Minibinder variants against an antitoxin Xre/MbcA/ParS-like protein

The target is the antitoxin Xre/MbcA/ParS-like toxin-binding domain-containing protein from Micrococcaceae.

Target sequence: MRMDFRAVWGDAWNMKTLNHSAVYVETTRANIHDIVRTLIDAVGAETVGHIAGSTDATAPHRWAHPQGTELDILTKERLRLGYRVWLTLQSLEDPQAAVDWLMAPNRALDEERPMDFIARLHAQQVVSTAETLVTGDATR

Starting binder: NSKWPKPIDDDAREHQKKRLKKAQALKAQLEKDIAEGLPNAKEKAEKVEYLKNLIADFKHIISDSPN

This is the structural model for those sequences.
Amino acid sequence: MRMDFRAVWGDAWNMKTLNHSAVYVETTRANIHDIVRTLIDAVGAETVGHIAGSTDATAPHRWAHPQGTELDILTKERLRLGYRVWLTLQSLEDPQAAVDWLMAPNRALDEERPMDFIARLHAQQVVSTAETLVTGDATR
Amino acid sequence: NSKWPKPIDDDAREHQKKRLKKAQALKAQLEKDIAEGLPNAKEKAEKVEYLKNLIADFKHIISDSPN
């Protein structure tokens, strides 16, 4: 859908940097309720709750509605980080691979799950690991 | 503007500064609660660590608009 984007930007050799900056801007501008809905559709409500630091699996459905419970700052930032990682992984063009990656122990993250790093707001490490995956850096 | 993406534009930077200010205020309040011996110090200390990571990321993004 972004056909003109190659013509404007030359080639995609800067996709790693572009994806990082463009993804971050999108995560700050996106409506938090839309973020929640997108994440529920992608990974399920229980996983969204875990990412946001909640043990209440019904809470994400309430967060998805603008008239729902007001979210505290840490919950919102966990959700925005989760969305940042999710969008980064979309360069794989394989949503199921992205879901599996979020949930599986990861060697670069000391055999912990990326979704657990998101819940702890360990943004630099989890985002860097996701970016390495999508750039095709097969050295690891 | 339609040039190659830079960190963020001025409007997004101002919005980000508000997010930073909120995070700093929350961190300061939690640190004060811990110093005063209020309940849940371990959970509050964990949140302080999470907020440190968040604040560092926000500061990097806000100031990563060199010219």
């Amino acid at each position: 859908m972004r056909m003109d984007f190659r013509a404007v930007w030359g080639d995609a050799w800067n996709m790693k940097t572009l994806n990082h900056s463009a993804v971050y801007v999108e995560t700050t501008r996106a409506n938090i309720h839309d973020i929640v809905r997108t994440l529920i559709d992608a990974v399920g409500a229980e996983t969204v709750g875990h990412i946001a630091g909640s043990t209440d699996a019904t809470a994400p459905h309430r967060w998805a509605h603008p008239q729902g419970t007001e979210l505290d700052i840490l919950t919102k930032e966990r959700l925005r980080l989760g969305y940042r990682v999710w969008l980064t992984l979309q360069s794989l063009e394989d949503p199921q691979a992205a879901v599996d990656w979020l949930m599986a122990p990861n060697r670069a993250l000391d055999e912990e799950r990326p979704m657990d790093f998101i819940a702890r707001l360990h943004a630099q490490q989890v985002v860097s690991t996701a970016e390495t995956l999508v750039t095709g850096d097969a050295t690891r | 503007n339609s040039k190659w993406p830079k960190p963020i534009d001025d409007d997004a930077r101002e919005h980000q500064k508000k997010r930073l200010k909120k995070a700093q205020a929350l961190k300061a309040q939690l640190e004060k609660d811990i110093a005063e011996g209020l309940p849940n110090a371990k959970e509050k200390a964990e949140k302080v660590e999470y907020l440190k990571n968040l604040i560092a990321d926000f500061k990097h993004i806000i100031s990563d608009s060199p010219n």

All structures and binding outcomes described here are predicted by computer rather than measured at the bench.

1. What does Y50L do in the binder's second helix? The candidate outperforms the starting design by a wide margin in silico and becomes the template, the design on which further mutations are made. Tyrosine lies against the target's R78, R120 and L121, while leucine trades R78 for L74. A compact aliphatic side chain probably fits better between the target's leucines.

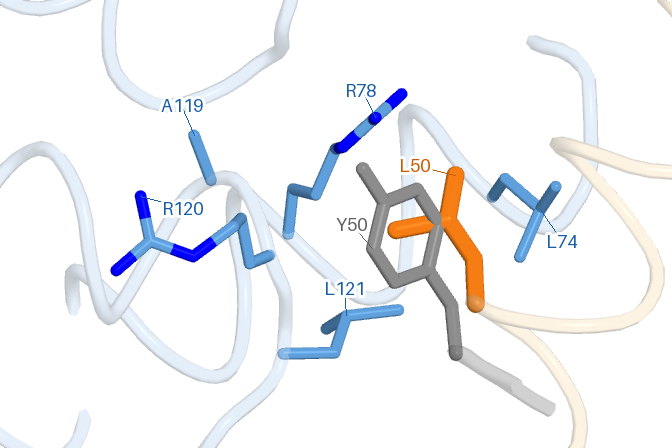
Y50L, with the old side chain in gray, the new one in orange, and target residues L74, R78, A119, R120 and L121 in blue. Dashes in these pictures mark polar contacts in a single prediction; some don't hold up in repeat predictions, and the text doesn't count them.

2. How does L54Y fare, one turn along that helix? It underperforms heavily in silico and is dropped. Leucine touches the target's E77 and L121, but tyrosine keeps only E77. The binder shifts, and its R19 loses a salt bridge to E77, suggesting that the ring is hard to accommodate.

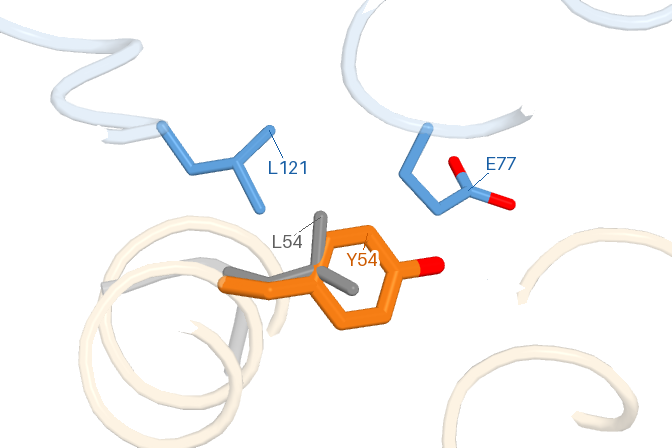
L54Y beside target residues E77 and L121.

3. What comes of combining K6Y, Q16R and R19M in the first helix? The set underperforms in silico and is not kept. Binder position 6 loses a backbone hydrogen bond with target S21, and position 16 leaves target Y24 to pair with E77. Methionine at 19 gives up arginine's bridge to E77 and meets target I73. The binder also moves, parting its D57 from target R84, and no single mutation can be blamed.

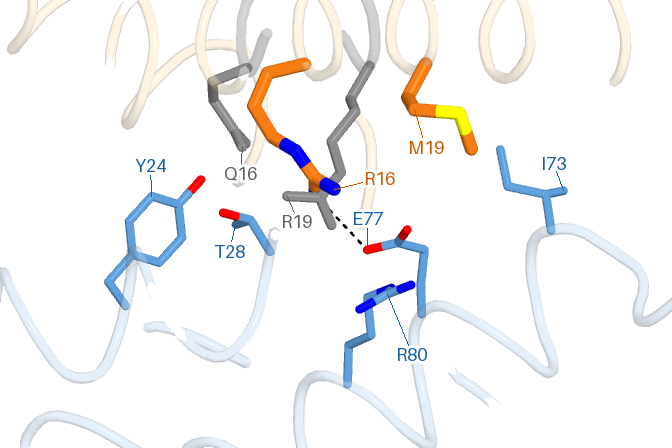
R19M and Q16R with target residues Y24, T28, I73, E77 and R80.

4. What is the effect of L54V? The candidate ties with the template in silico, so leucine stays. Valine reaches the same target residues, E77 and L121, and a smaller aliphatic group appears to be enough.

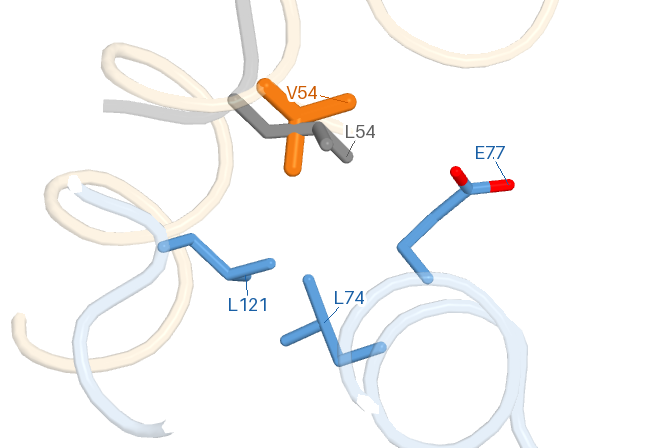
L54V with target residues L74, E77 and L121.

5. How does N67K, at the binder's C-terminus, compare? Performance in silico is essentially unchanged, and the template stands. Neither side chain has a lasting contact with the target, which may be why the added charge matters little.

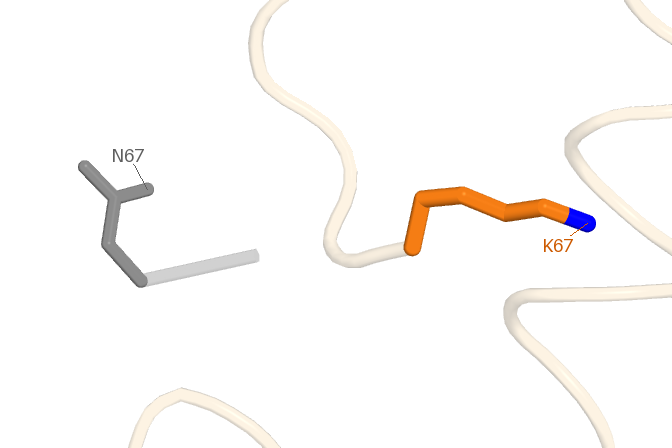
N67K, with the old binder overlaid on the new pose and no target residue near enough to draw.

6. What happens with W4V, Q16L and S65L together? This candidate outperforms in silico and becomes the template. Binder position 4, in a loop, has no stable contact before or after. Position 16 loses its hydrogen bond to target Y24, while L65 grazes target S21 and Y24. The binder resettles with its R19 against target R80. The gain may come from that repositioning, but it cannot be assigned to one mutation.

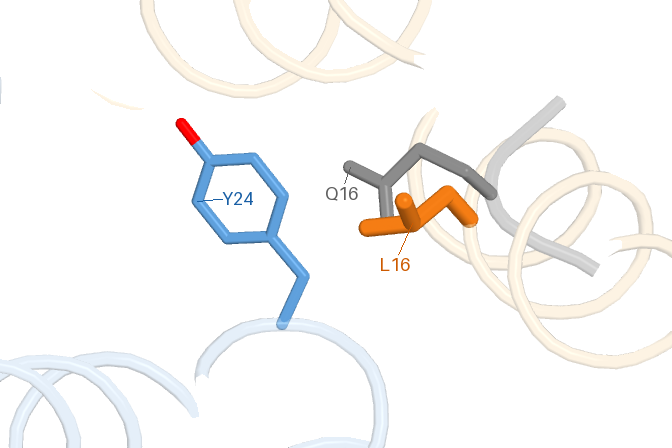
Q16L near target residue Y24.

7. Where does H60M, in the second helix, leave the design? It is level with the template in silico, and histidine is retained. Both side chains rest against target Q124, a contact that does not seem to need the imidazole ring.

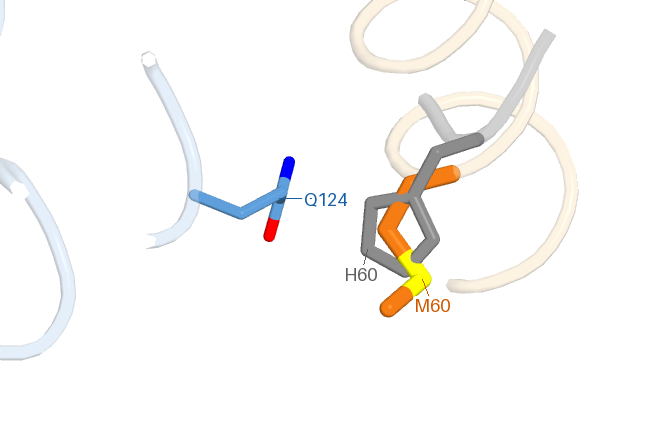
H60M beside target residue Q124.

8. What does F58R do in the same helix? It underperforms in silico and is set aside. Phenylalanine lies against target E77, whereas arginine forms a salt bridge with it. Binder R19 loses its own bridge to E77 and hydrogen-bonds to the backbone of target T28. The likely net effect is one ion pair swapped for another, at the cost of aromatic packing.

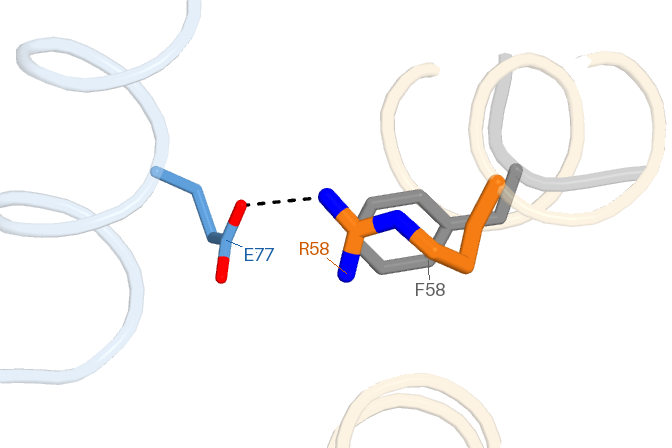
F58R beside target residue E77.

9. How do K22F, N53S and I61Y fare as a group? They underperform by a large margin in silico, and none is kept. Binder F22 sits more fully against target I73 than lysine does. S53 still touches target L121 but loses the hydrogen bond to the R120 backbone, and Y61 keeps target Y24 but loses R84. Either loss could contribute, though the effects are not separated.

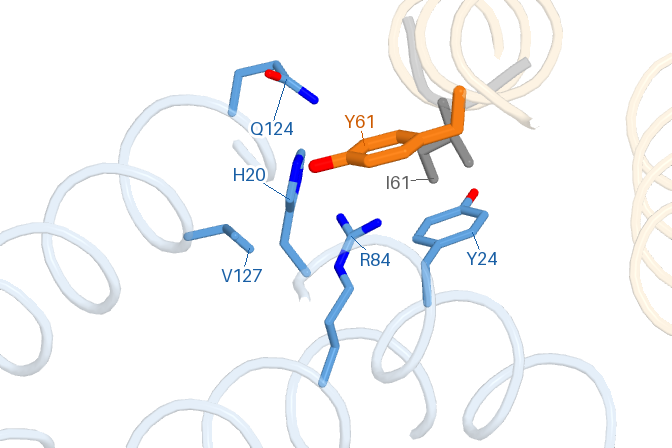
I61Y among target residues H20, Y24, R84, Q124 and V127.

10. What follows from L54R? The candidate strongly underperforms in silico, so the template holds. Arginine adds a salt bridge to target E77 and touches L121, but brings its positive charge near target R84. The binder shifts, and its L50 loses target R78 and L121. Repulsion and disturbed packing plausibly outweigh the new ion pair.

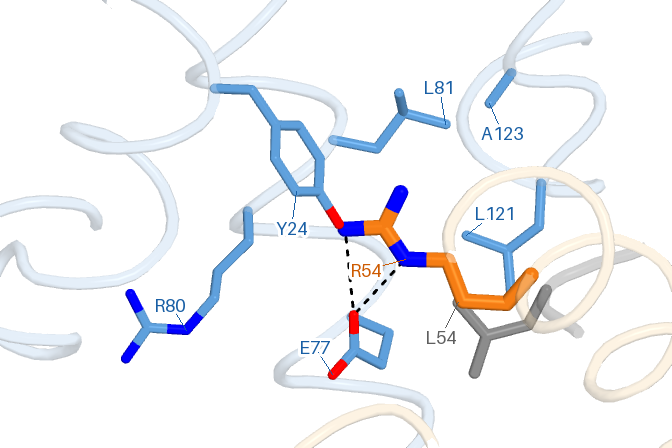
L54R with target residues including E77, R80, L81 and L121.

11. How does the design respond to N53Y? It performs about the same in silico, and asparagine stays. Tyrosine gives up the hydrogen bond to the backbone of target R120, keeps L121 and adds H122. The broader contact may offset the lost bond.

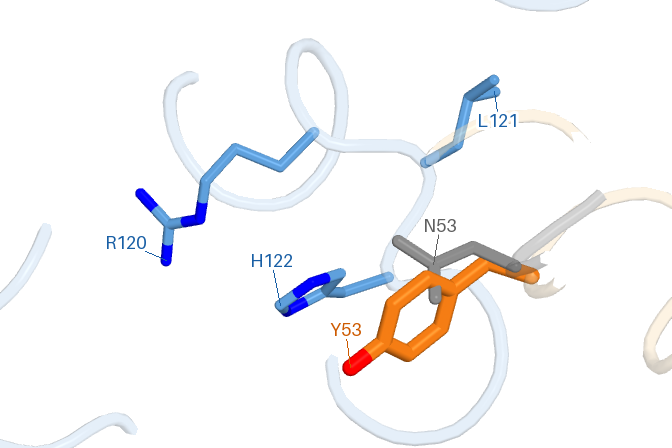
N53Y with target residues R120, L121 and H122.

12. What about D9V in the first helix? It outperforms the template in silico and is carried forward. Aspartate only brushes target S21 and V25, and valine only V25, so direct contacts explain little. Nearby, binder V4 gains target S21 and A22, and binder D11 pairs with target R29. Removing a charge beside a nonpolar patch may let this end settle better.

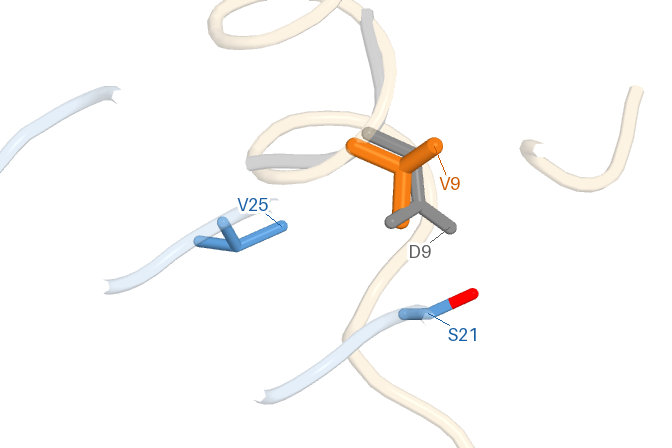
D9V near target residues S21 and V25.

13. What do V4E, V9L and L54F do in combination? The candidate underperforms severely in silico and is discarded. Binder E4 keeps target W9 and S21 but loses A22, L9 skims target S21 and V25, and F54 stays against target E77. The first helix also loses contacts with target T28 and R29. The ring at 54 is a suspect, given L54Y, but its effect is not isolated.

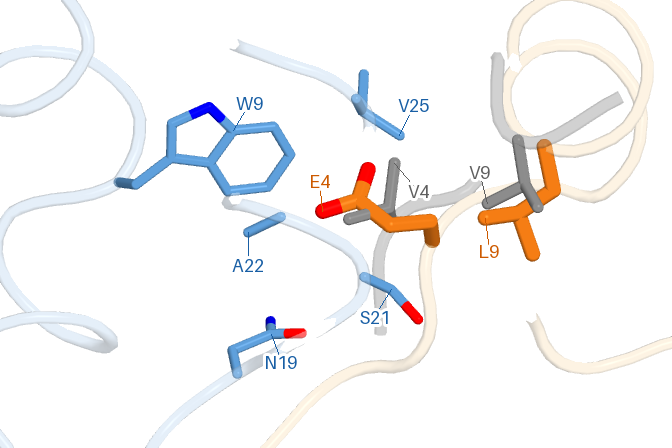
V4E and V9L with target residues W9, N19, S21, A22 and V25.

14. How does V4I compare? There is no clear difference in silico, and valine remains. Isoleucine holds on to target S21 and A22 while losing W9, so either branched nonpolar residue seems to suit this loop position.

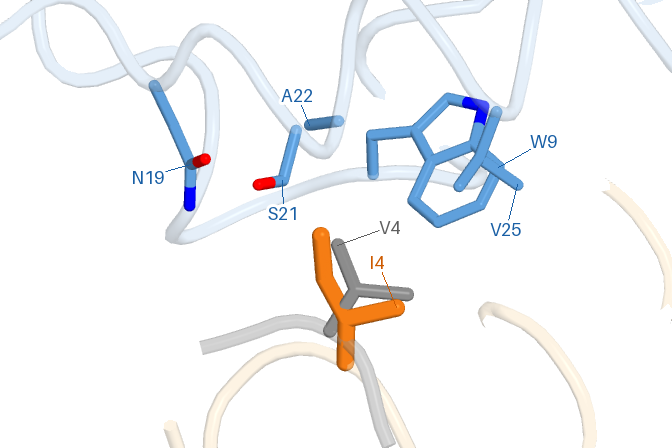
V4I with target residues W9, N19, S21, A22 and V25.

15. What results from R19V, L50S and L65P? Together they underperform in silico and are not adopted. Binder V19 touches target I73 and E77 but cannot form arginine's salt bridge. S50 keeps target L74 and hydrogen-bonds to R78, yet loses R120 and L121, while P65 leaves target S21 and Y24. Binder D64 also loses its hydrogen bond to Y24. Reduced nonpolar contact at 50 and 65 is one possible cause.

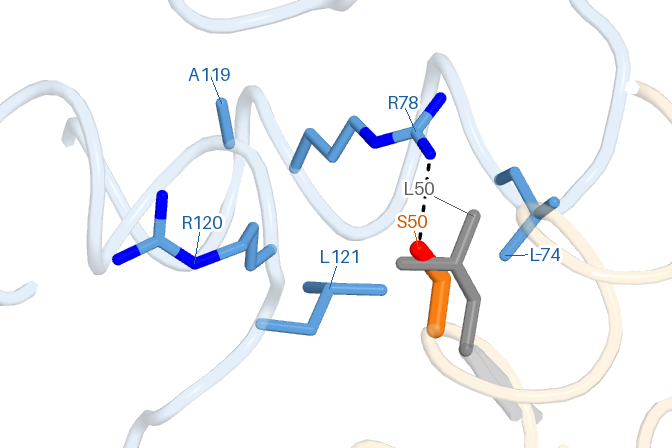
L50S with target residues L74, R78, A119, R120 and L121.

16. What does K47F bring to the second helix? The candidate matches the template in silico without replacing it. Phenylalanine adds target I73 to the L74 contact that lysine makes. However, binder R19 loses its bridge to target E77 and binder L50 loses target L121, so gains and losses may cancel.

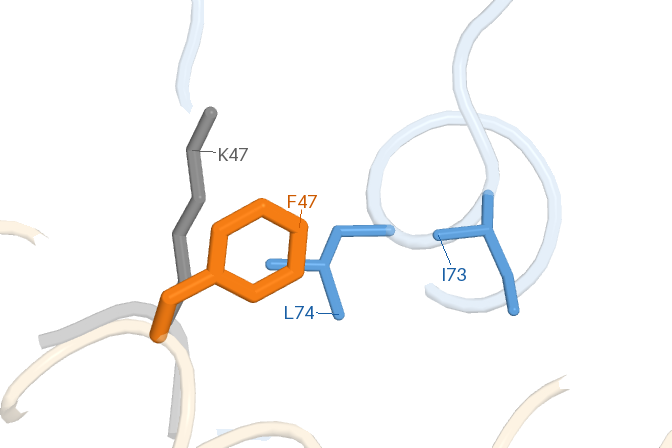
K47F beside target residues I73 and L74.

17. How does L54K fare? It comes out even in silico, and leucine is kept. Lysine touches target L121 and forms a salt bridge with E77, as binder R19 loses its own. Unlike arginine here, it neither brings its charge close to target R84 nor shifts the binder, perhaps because its tip is slimmer.

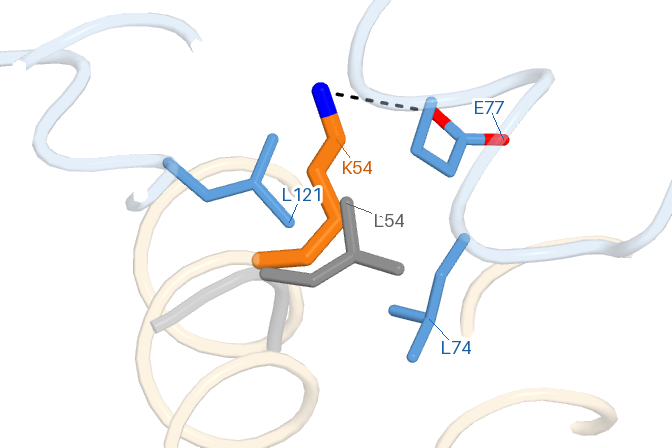
L54K with target residues L74, E77 and L121.

18. What is the joint effect of I8W, R19E and H60Q? Little changes in silico, so the template stays. Binder W8 keeps target R29 and exchanges V25 for W9, while Q60 loses histidine's faint contacts. E19 replaces the salt bridge to target E77 with a pairing of like charges. The contacts do not explain why this is tolerated, but the bridge appears dispensable here.

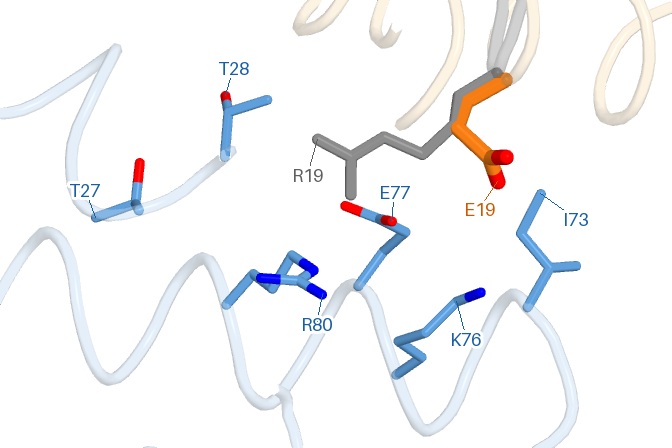
R19E with target residues including T28, K76, E77 and R80.

19. How do I8E, K17E and L26E perform together? They are on a par with the template in silico and are not carried forward. Binder position 8 trades nonpolar contact with target V25 and R29 for a salt bridge to R29, which binder D11 loses, possibly an even exchange. Position 17 stays clear of the target, and 26 still only grazes target I73.

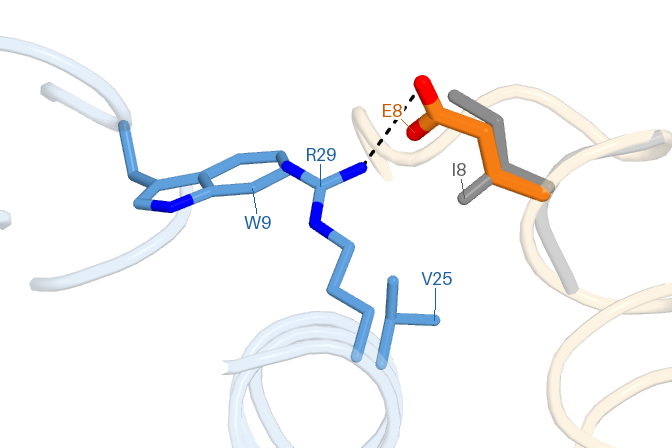
I8E with target residues W9, V25 and R29.

The best design overall is candidate 12, which carries W4V, D9V, Q16L, Y50L and S65L. It far outperforms the starting binder in silico, and its interface is predicted with confidence.

Final binder: NSKVPKPIVDDAREHLKKRLKKAQALKAQLEKDIAEGLPNAKEKAEKVELLKNLIADFKHIISDLPN

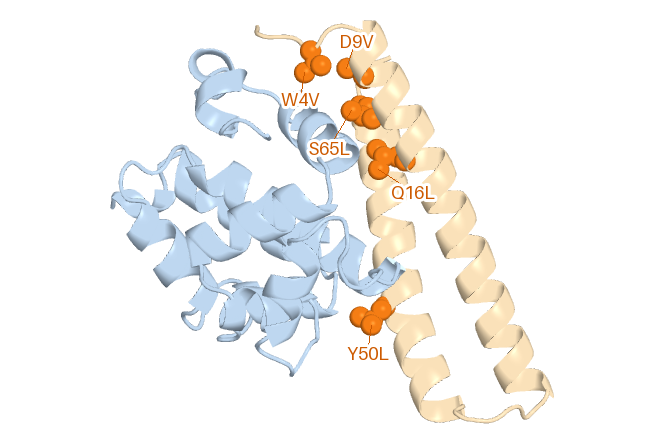
The final complex, with the target in pale blue, the binder in pale orange and the side chains that differ from the start as orange spheres.

What, then, does this target want from a binder? The predictions favor a mostly nonpolar face on the second helix, set against target L74, E77 and L121. Leucine is clearly preferred to tyrosine at binder position 50, and phenylalanine to arginine at 58. Position 54 accepts leucine, valine or lysine. Further along the modelled interface, binder D57 pairs with target R84, and binder I61, D64 and L65 gather around target Y24.

Toward the binder's N-terminus, the predictions favor valine over aspartate at 9, near target V25, and accept valine or isoleucine at 4. The leucines at 16 and 65 are supported only as part of a group. They disfavor aromatic rings or arginine at 54, and give no reason to pursue new salt bridges to target E77 or R29: none of the candidates that form one improves predicted binding, and most lose an existing bridge in the exchange.